# A nanobody interface on a bacterial cupin domain

The target was an (S)-ureidoglycine aminohydrolase cupin domain-containing protein from Pseudomonadota.

Target sequence: MLPALLNQTAPELQPWGTPEDIGAETLEGPIAVAGLLVLGTPETAISAGYYSATRGRYRVVYPFHEHATVLEGRVTITATATGRSVTYGPGDSWVITRGEELIWSIETDIVRKFYFATTGDL

Its site included a strand from Q14 to G17, a short helix from E20 to I22, a loop from T41 to E43, and a largely nonpolar patch around Y62, P63 and F64. The binder was a nanobody, numbered here sequentially rather than by an antibody scheme.

Starting design: EVQLLESGGGLVQPGGSLRLSCAASGRTDSIRVMGWFRQAPGKGREFVATILWSVGTTYYGDSVKGRFTISRDNSKNTAYLQMNSLRAEDTAVYYCAAAEFVMGGVILDGPKAYWGQGTQVTVSS

Structure prediction before any mutation:
């Protein structure tokens, strides 16, 4: 069992660099991204962990299917195909599927999420 | 258009050490991650270690944690794998890999992953 509680003390995340280091494109920055894997490695089909991004905007095409819950901060995610835009705060969740192109707009100094991801077929 | 050249493999006794090198050439400015994988006879390819190129964050496979250390020299476009306390189970062909981003199993499954030809490591009495 790998709990992530809304009011837990945030674990120390490891630096992952910029959106470009994780296959995304910075639109308004600078943005620092960080993460901590609690299940799997960067190379496993299934992974889970923490991710954070600082204030800014970036574009990403998701390389995996993801369920995530916001733990801290606020992010607006826009689907470029439809223009649909949703703002997520602590306790809010999404499912994003592999191949979706999204714009992340981080509205606070930092946004932090807990996620589960798979590159497997649905 | 990225080429990876491994070196440093060989024969070593149990408990010994080896250092593998992987030099990248070509369009190296696109590399965001480098890593090492290994394949023993009759087994699938196993993740050994990765390093995020810009920031130096590292990840290790469970079977090598505490014994192996990945590092990099960005000025030489080279990744290193220091292998200590070697065991017979470490016998494999070791492959260097690189990719243009690190998310979601990218090296093994990404269309922009690059692979070396491999170097043999043999741990034997």
């Amino acid at each position: 069992m790998l709990p992530a509680l809304l009011n837990q003390t945030a674990p120390e995340l490891q630096p992952w660099g910029t959106p470009e280091d994780i296959g995304a494109e910075t639109l308004e920055g600078p943005i620092a991204v960080a993460g901590l894997l609690v299940l799997g490695t960067p190379e496993t089909a299934i992974s889970a962990g923490y991710y954070s991004a600082t204030r800014g905007r970036y574009r990403v095409v998701y390389p995996f299917h993801e369920h995530a819950t916001v733990l801290e901060g606020r992010v607006t995610i826009t689907a470029t195909a439809t223009g649909r835009s949703v703002t997520y705060g602590p306790g809010d969740s999404w499912v994003i599927t592999r191949g979706e192109e999204l714009i992340w707009s981080i509205e606070t100094d930092i946004v932090r999420k807990f996620y589960f991801a798979t590159t497997g077929d649905l | 258009e990225v080429q990876l050249l491994e070196s440093g493999g060989g024969l070593v006794q149990p408990g010994g050490s080896l250092r593998l090198s992987c030099a990248a050439s070509g369009r190296t400015d696109s590399i965001r991650v480098m890593g090492w994988f290994r394949q023993a006879p009759g087994k699938g390819r196993e993740f050994v270690a990765t390093i995020l190129w810009s920031v130096g964050t590292t990840y290790y496979g469970d079977s090598v944690k505490g014994r192996f250390t990945i590092s990099r020299d960005n000025s030489k476009n080279t990744a290193y794998l220091q292998m200590n306390s070697l065991r017979a189970e470490d016998t494999a062909v070791y492959y260097c890999a690189a990719a243009e981003f690190v998310m979601g199993g990218v090296i093994l499954d990404g269309p922009k992953a690059y692979w070396g030809q491999g170097t043999q490591v043999t741990v034997s009495s």

All structures and effects on binding described here were computational predictions, not measurements. Each step made one or two swaps in the incumbent, the best design so far, and was compared with it.

## The CDR3 loop

The first step paired V106I with G110S, and predicted affinity was essentially unchanged. Isoleucine turned a glancing contact with target P42 into packing, while binder position 110 had no consistent contact before or after. Neither swap was kept.

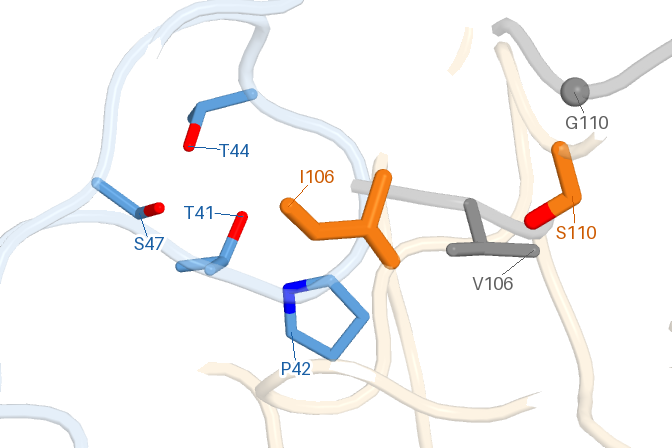
V106I and G110S near target T41, P42, T44 and S47, with the old binder overlaid on the new pose (old side chains gray, new ones orange, target residues blue). Here and below, any dashes link polar atoms that lie close in one sampled model; the text counts only contacts that most of the models share.

E100Y likewise left the predicted stability of the complex about the same. Neither glutamate nor tyrosine steadily touched the target, which probably explained why exchanging a charge for a ring mattered so little. The starting design remained the incumbent.

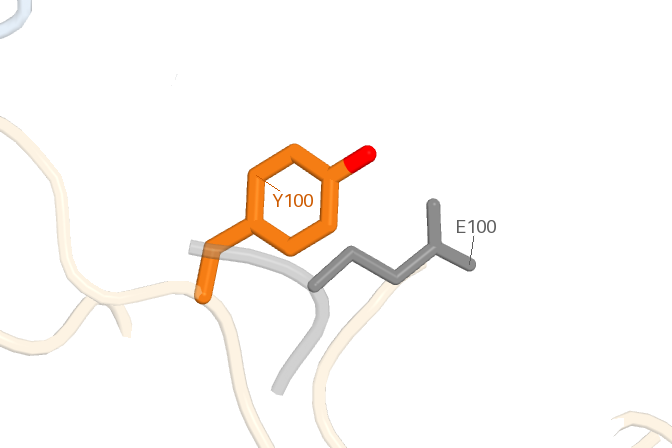
E100Y, with no target residue close enough to be drawn.

## The strand, the helix and the nonpolar patch

With R32K and V55T, predicted affinity increased. In CDR1, arginine had packed against target E20 and D21, whereas lysine formed a salt bridge with D21. In CDR2, threonine preserved valine's contact with target W16, packed on P15 and hydrogen-bonded to its backbone. Threonine resembles valine in shape but carries a hydroxyl, which suits an exposed backbone. Both swaps were kept, although their contributions could not be separated.

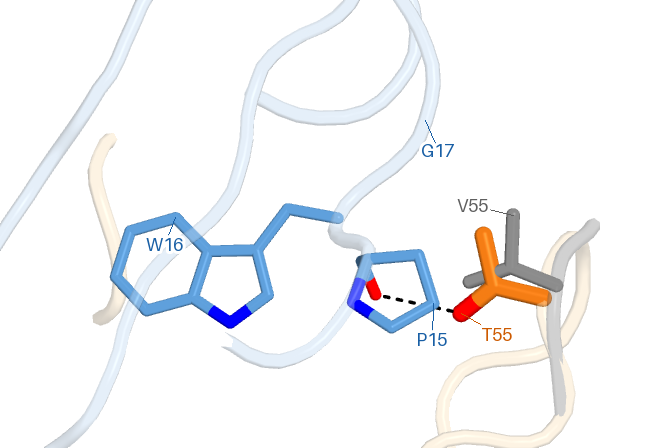
V55T beside target P15, W16 and G17.

G105L, in CDR3, was predicted to stabilize the complex. Glycine had only grazed target P42, but leucine reached T119, and binder V102 and L108 gained contacts with target G23 and E43. The new side chain probably covered surface that glycine had left open. This design became the incumbent.

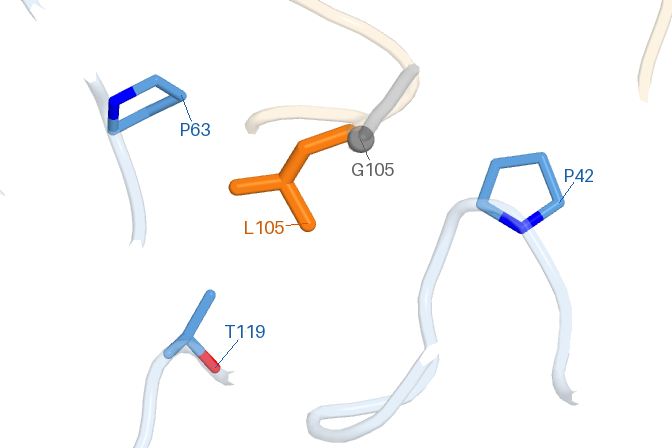
G105L among target P42, P63 and T119.

The next step combined T55S and L105E, and predicted affinity decreased sharply. Neither new residue held a steady contact, so the interactions with target P15, W16 and T119 disappeared, as did packing by binder K32, V102 and L108. Serine lacks threonine's methyl group and glutamate is costly to bury, so either could have been responsible. Both were discarded.

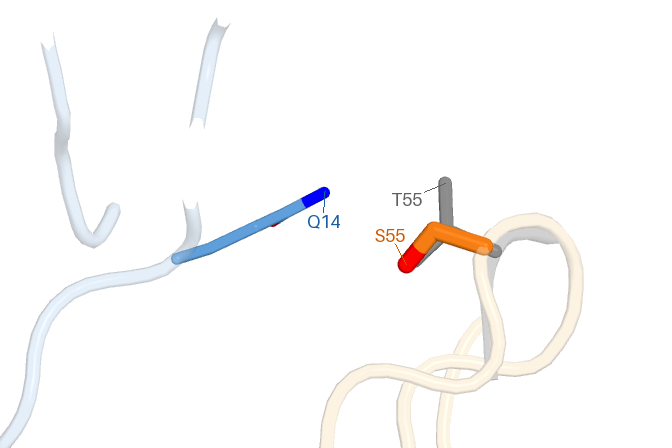
T55S with target Q14, the old binder overlaid on the new pose.

S54A, in CDR2, increased predicted affinity. Serine had hydrogen-bonded to target D21, and alanine simply packed against it. The swap was carried forward even though binder V102 and L108 also lost their contacts with target G23 and E43. The contacts did not explain the gain, though the hydrogen bond may have been worth little in competition with water.

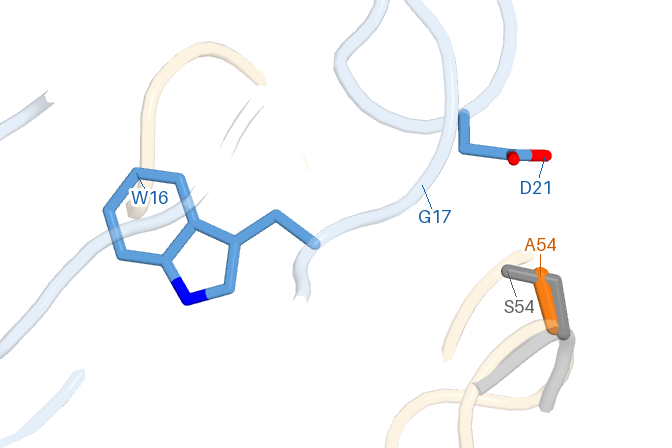
S54A beside target W16, G17 and D21.

## CDR3 between target I22 and P42

V106I, now tried alone, was predicted to destabilize the complex strongly. Isoleucine retained valine's packing and backbone hydrogen bond with target P42 and added contact with E43. However, binder K32 traded its salt bridge for a hydrogen bond to the target's E20 backbone. Binder M103 lost its backbone bond to target I22 and moved from P63 toward Y51 and W104. The swap was dropped. It had been tolerated alongside G110S in the starting design, so its cost seemed to depend on the surrounding sequence.

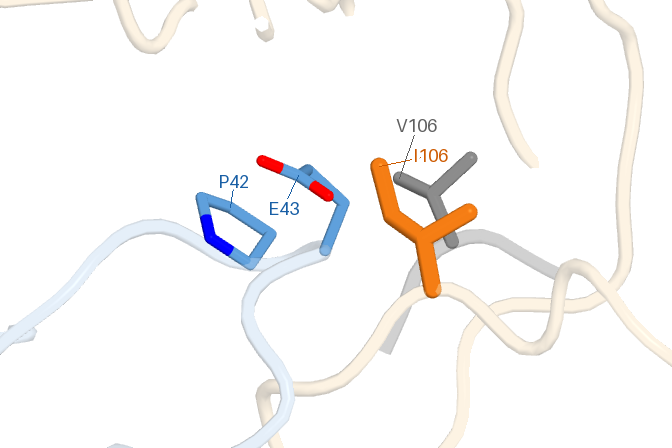
V106I against target P42 and E43.

After G104T, predicted affinity decreased steeply. Glycine had lightly touched target W16 and P42, whereas threonine made no lasting contact and the binder shifted. Binder F37 lost target E43, F101 lost W16, and V102 moved from P63 to I22. The loop may have needed glycine's small size or backbone freedom, and glycine stayed.

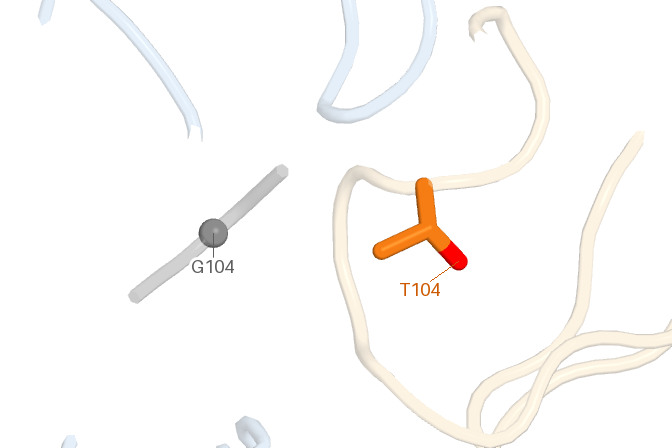
G104T, with the old binder overlaid on the new pose and no target residue close enough to be drawn.

F101H brought a large decrease in predicted affinity. Phenylalanine had packed on target W16 and I22 and formed a backbone hydrogen bond with G23, while histidine only packed on G23. Binder V102 and L105 also lost target P63, and M103 lost its backbone bond to I22. The smaller, more polar ring apparently anchored the loop poorly on this hydrophobic surface, and it was rejected.

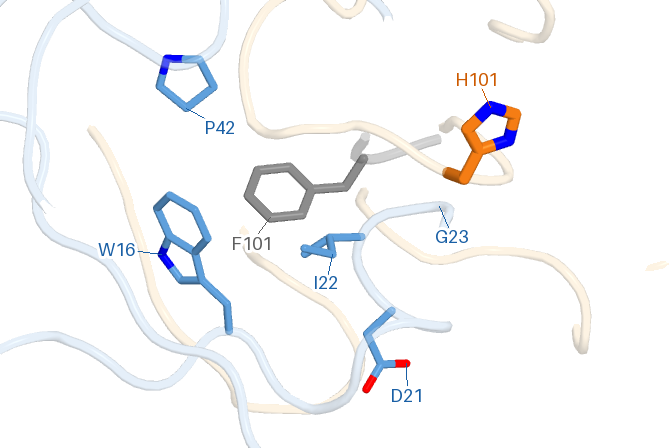
F101H among target W16, D21, I22, G23 and P42.

## CDR2 and the surfaces around target W16 and F64

Together, T50I and T55I were predicted to destabilize the complex substantially. Binder I50 packed on target P42, which threonine had only brushed. I55 packed along target P15 to G17 but had no hydroxyl to bond with the backbone. The pose shifted, costing K32 its salt bridge and binder T57 and Y59 their contacts with target Q14 and L37. New contacts elsewhere evidently did not compensate. Neither swap could be blamed alone, and neither was kept.

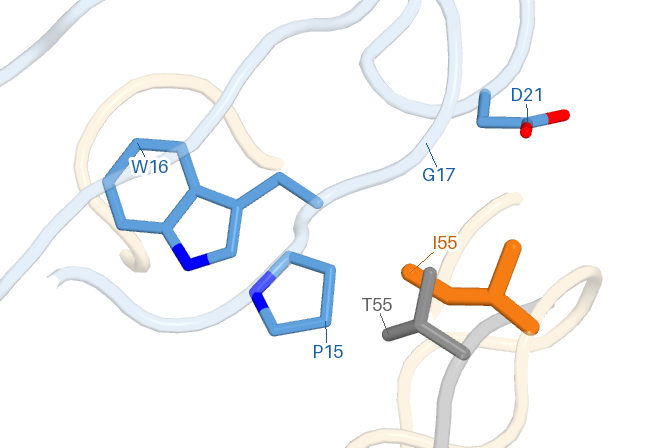
T55I beside target P15, W16, G17 and D21.

For L52F, predicted affinity decreased markedly. Both side chains packed on target W16, so the contacts offered no explanation. The larger, rigid ring may have fitted less well, and leucine was retained.

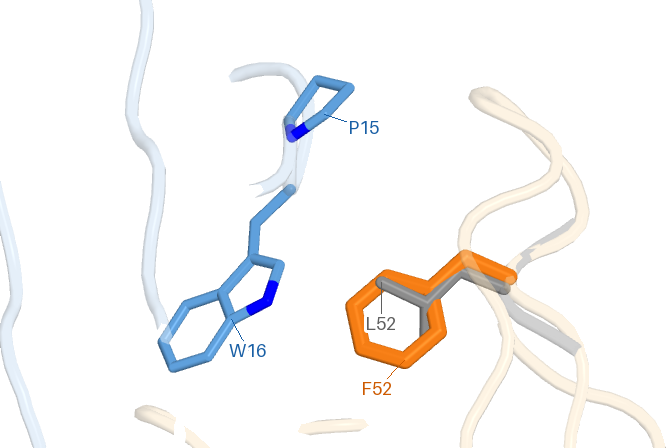
L52F next to target P15 and W16.

L105A, back in CDR3, was predicted to destabilize the complex severely. In the incumbent, leucine packed on target P63, F64 and T119, whereas alanine merely skimmed P42 and E43. As with the original glycine, a short residue seemed unable to reach the nonpolar patch. Leucine stayed.

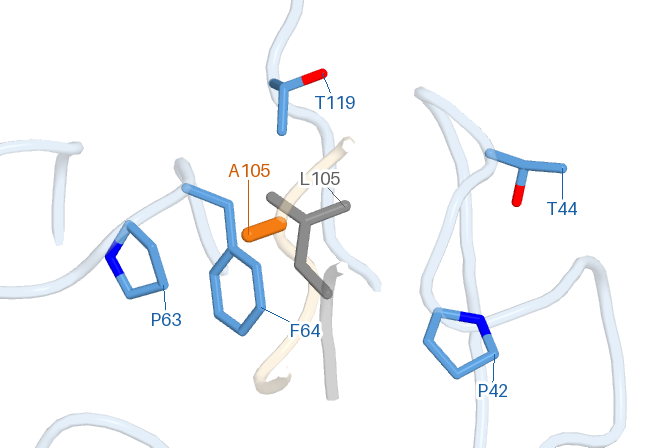
L105A with target P42, T44, P63, F64 and T119.

W53R and Y59L together were predicted to stabilize the complex. Binder position 53 had no steady contact as either residue. L59 kept tyrosine's packing on target P42 but gave up L37 and the hydrogen bond to W16. In the framework, F37 and F47 gained contact with target P42, and R45 met E43 as F47 left it. K32's salt bridge and V106's backbone bond were lost. Closer framework packing may have outweighed these losses, though neither swap was isolated. Both entered the incumbent.

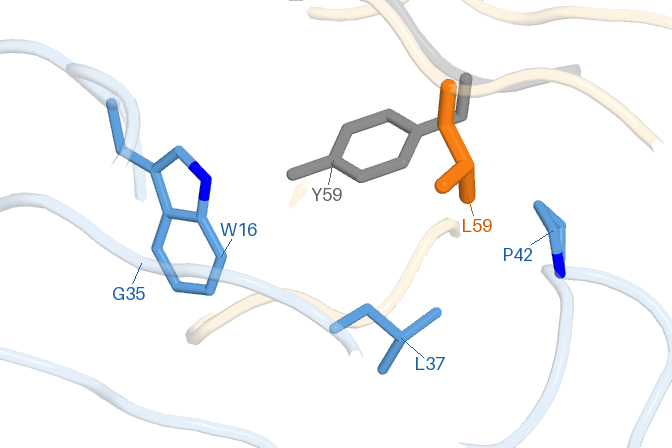
Y59L among target W16, G35, L37 and P42.

With K32H and T50E, predicted affinity decreased drastically. Binder K32 had packed on target D21 and T50 had lain just against P42, but the variant could not be placed on the target with confidence. Losing a positive charge near D21 or adding a negative one near the acidic P42–E43 loop might have contributed, but neither idea could be checked against contacts. The pair was discarded.

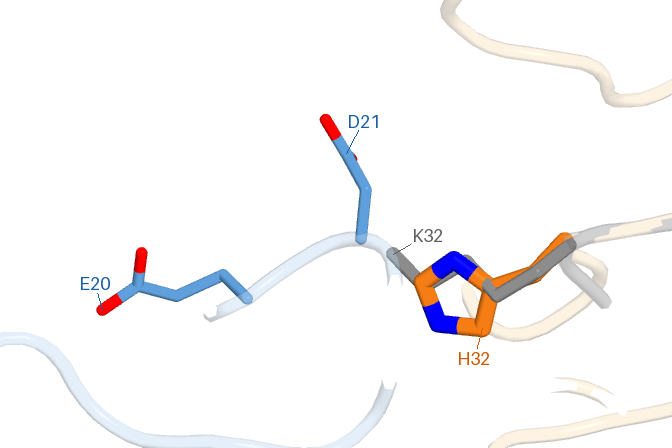
K32H near target E20 and D21, with the variant overlaid on the earlier design's pose.

L52M with M103Y was predicted to destabilize the complex greatly. Binder M52 still packed on target W16. M103 had packed on target V60, Y62 and P63 and bonded to the backbone of I22, whereas tyrosine lost that bond and lay against I22, Y51, Y62 and F64. Binder R45 also lost its packing on target E43. The ring may have displaced the loop, but a cost from L52M could not be excluded. Neither was kept.

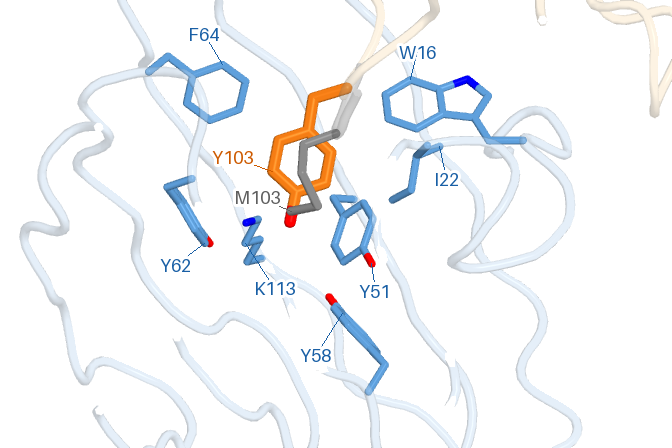
M103Y among target W16, I22, Y51, Y58, Y62, F64 and K113.

## The interface as a whole

The best design carried R32K, W53R, S54A, V55T, Y59L and G105L. Its modelled interface was confident, and its predicted affinity was far higher than that of the starting design.

Final design: EVQLLESGGGLVQPGGSLRLSCAASGRTDSIKVMGWFRQAPGKGREFVATILRATGTTLYGDSVKGRFTISRDNSKNTAYLQMNSLRAEDTAVYYCAAAEFVMGLVILDGPKAYWGQGTQVTVSS

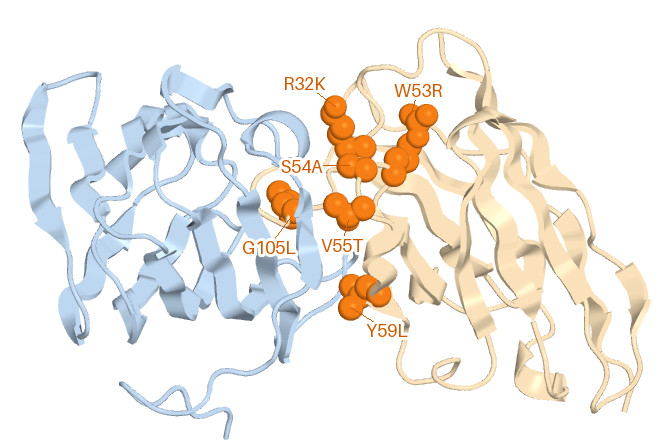
The final complex, with the target pale blue, the binder pale orange and side chains that differ from the start shown as orange spheres.

The predictions favored a well-fitted hydrophobic CDR3: phenylalanine at 101 against target W16 and I22, leucine at 105 across P63, F64 and T119, and valine at 106 on P42, with glycine at 104. Binder M103 packed on target V60, Y62 and P63, although it was never varied alone.

Along the target's strand and helix, they favored leucine at binder position 52 on W16 and alanine at 54 beside D21. With less certainty, they favored lysine at 32 and threonine at 55, which joined T57 in bonding to the target's P15 backbone. Binder F37, F47 and L59 enclosed target P42, while R45 formed a salt bridge with E43.

The predictions argued against a polar ring at binder position 101, a short side chain at 105, and added bulk at 52, 104 or, in the later background, 106. Glutamate at 50 or 105 also looked unfavorable, though each was tried only in a pair. Overall, this target appeared to reward side chains that covered its nonpolar surfaces without disturbing neighboring contacts.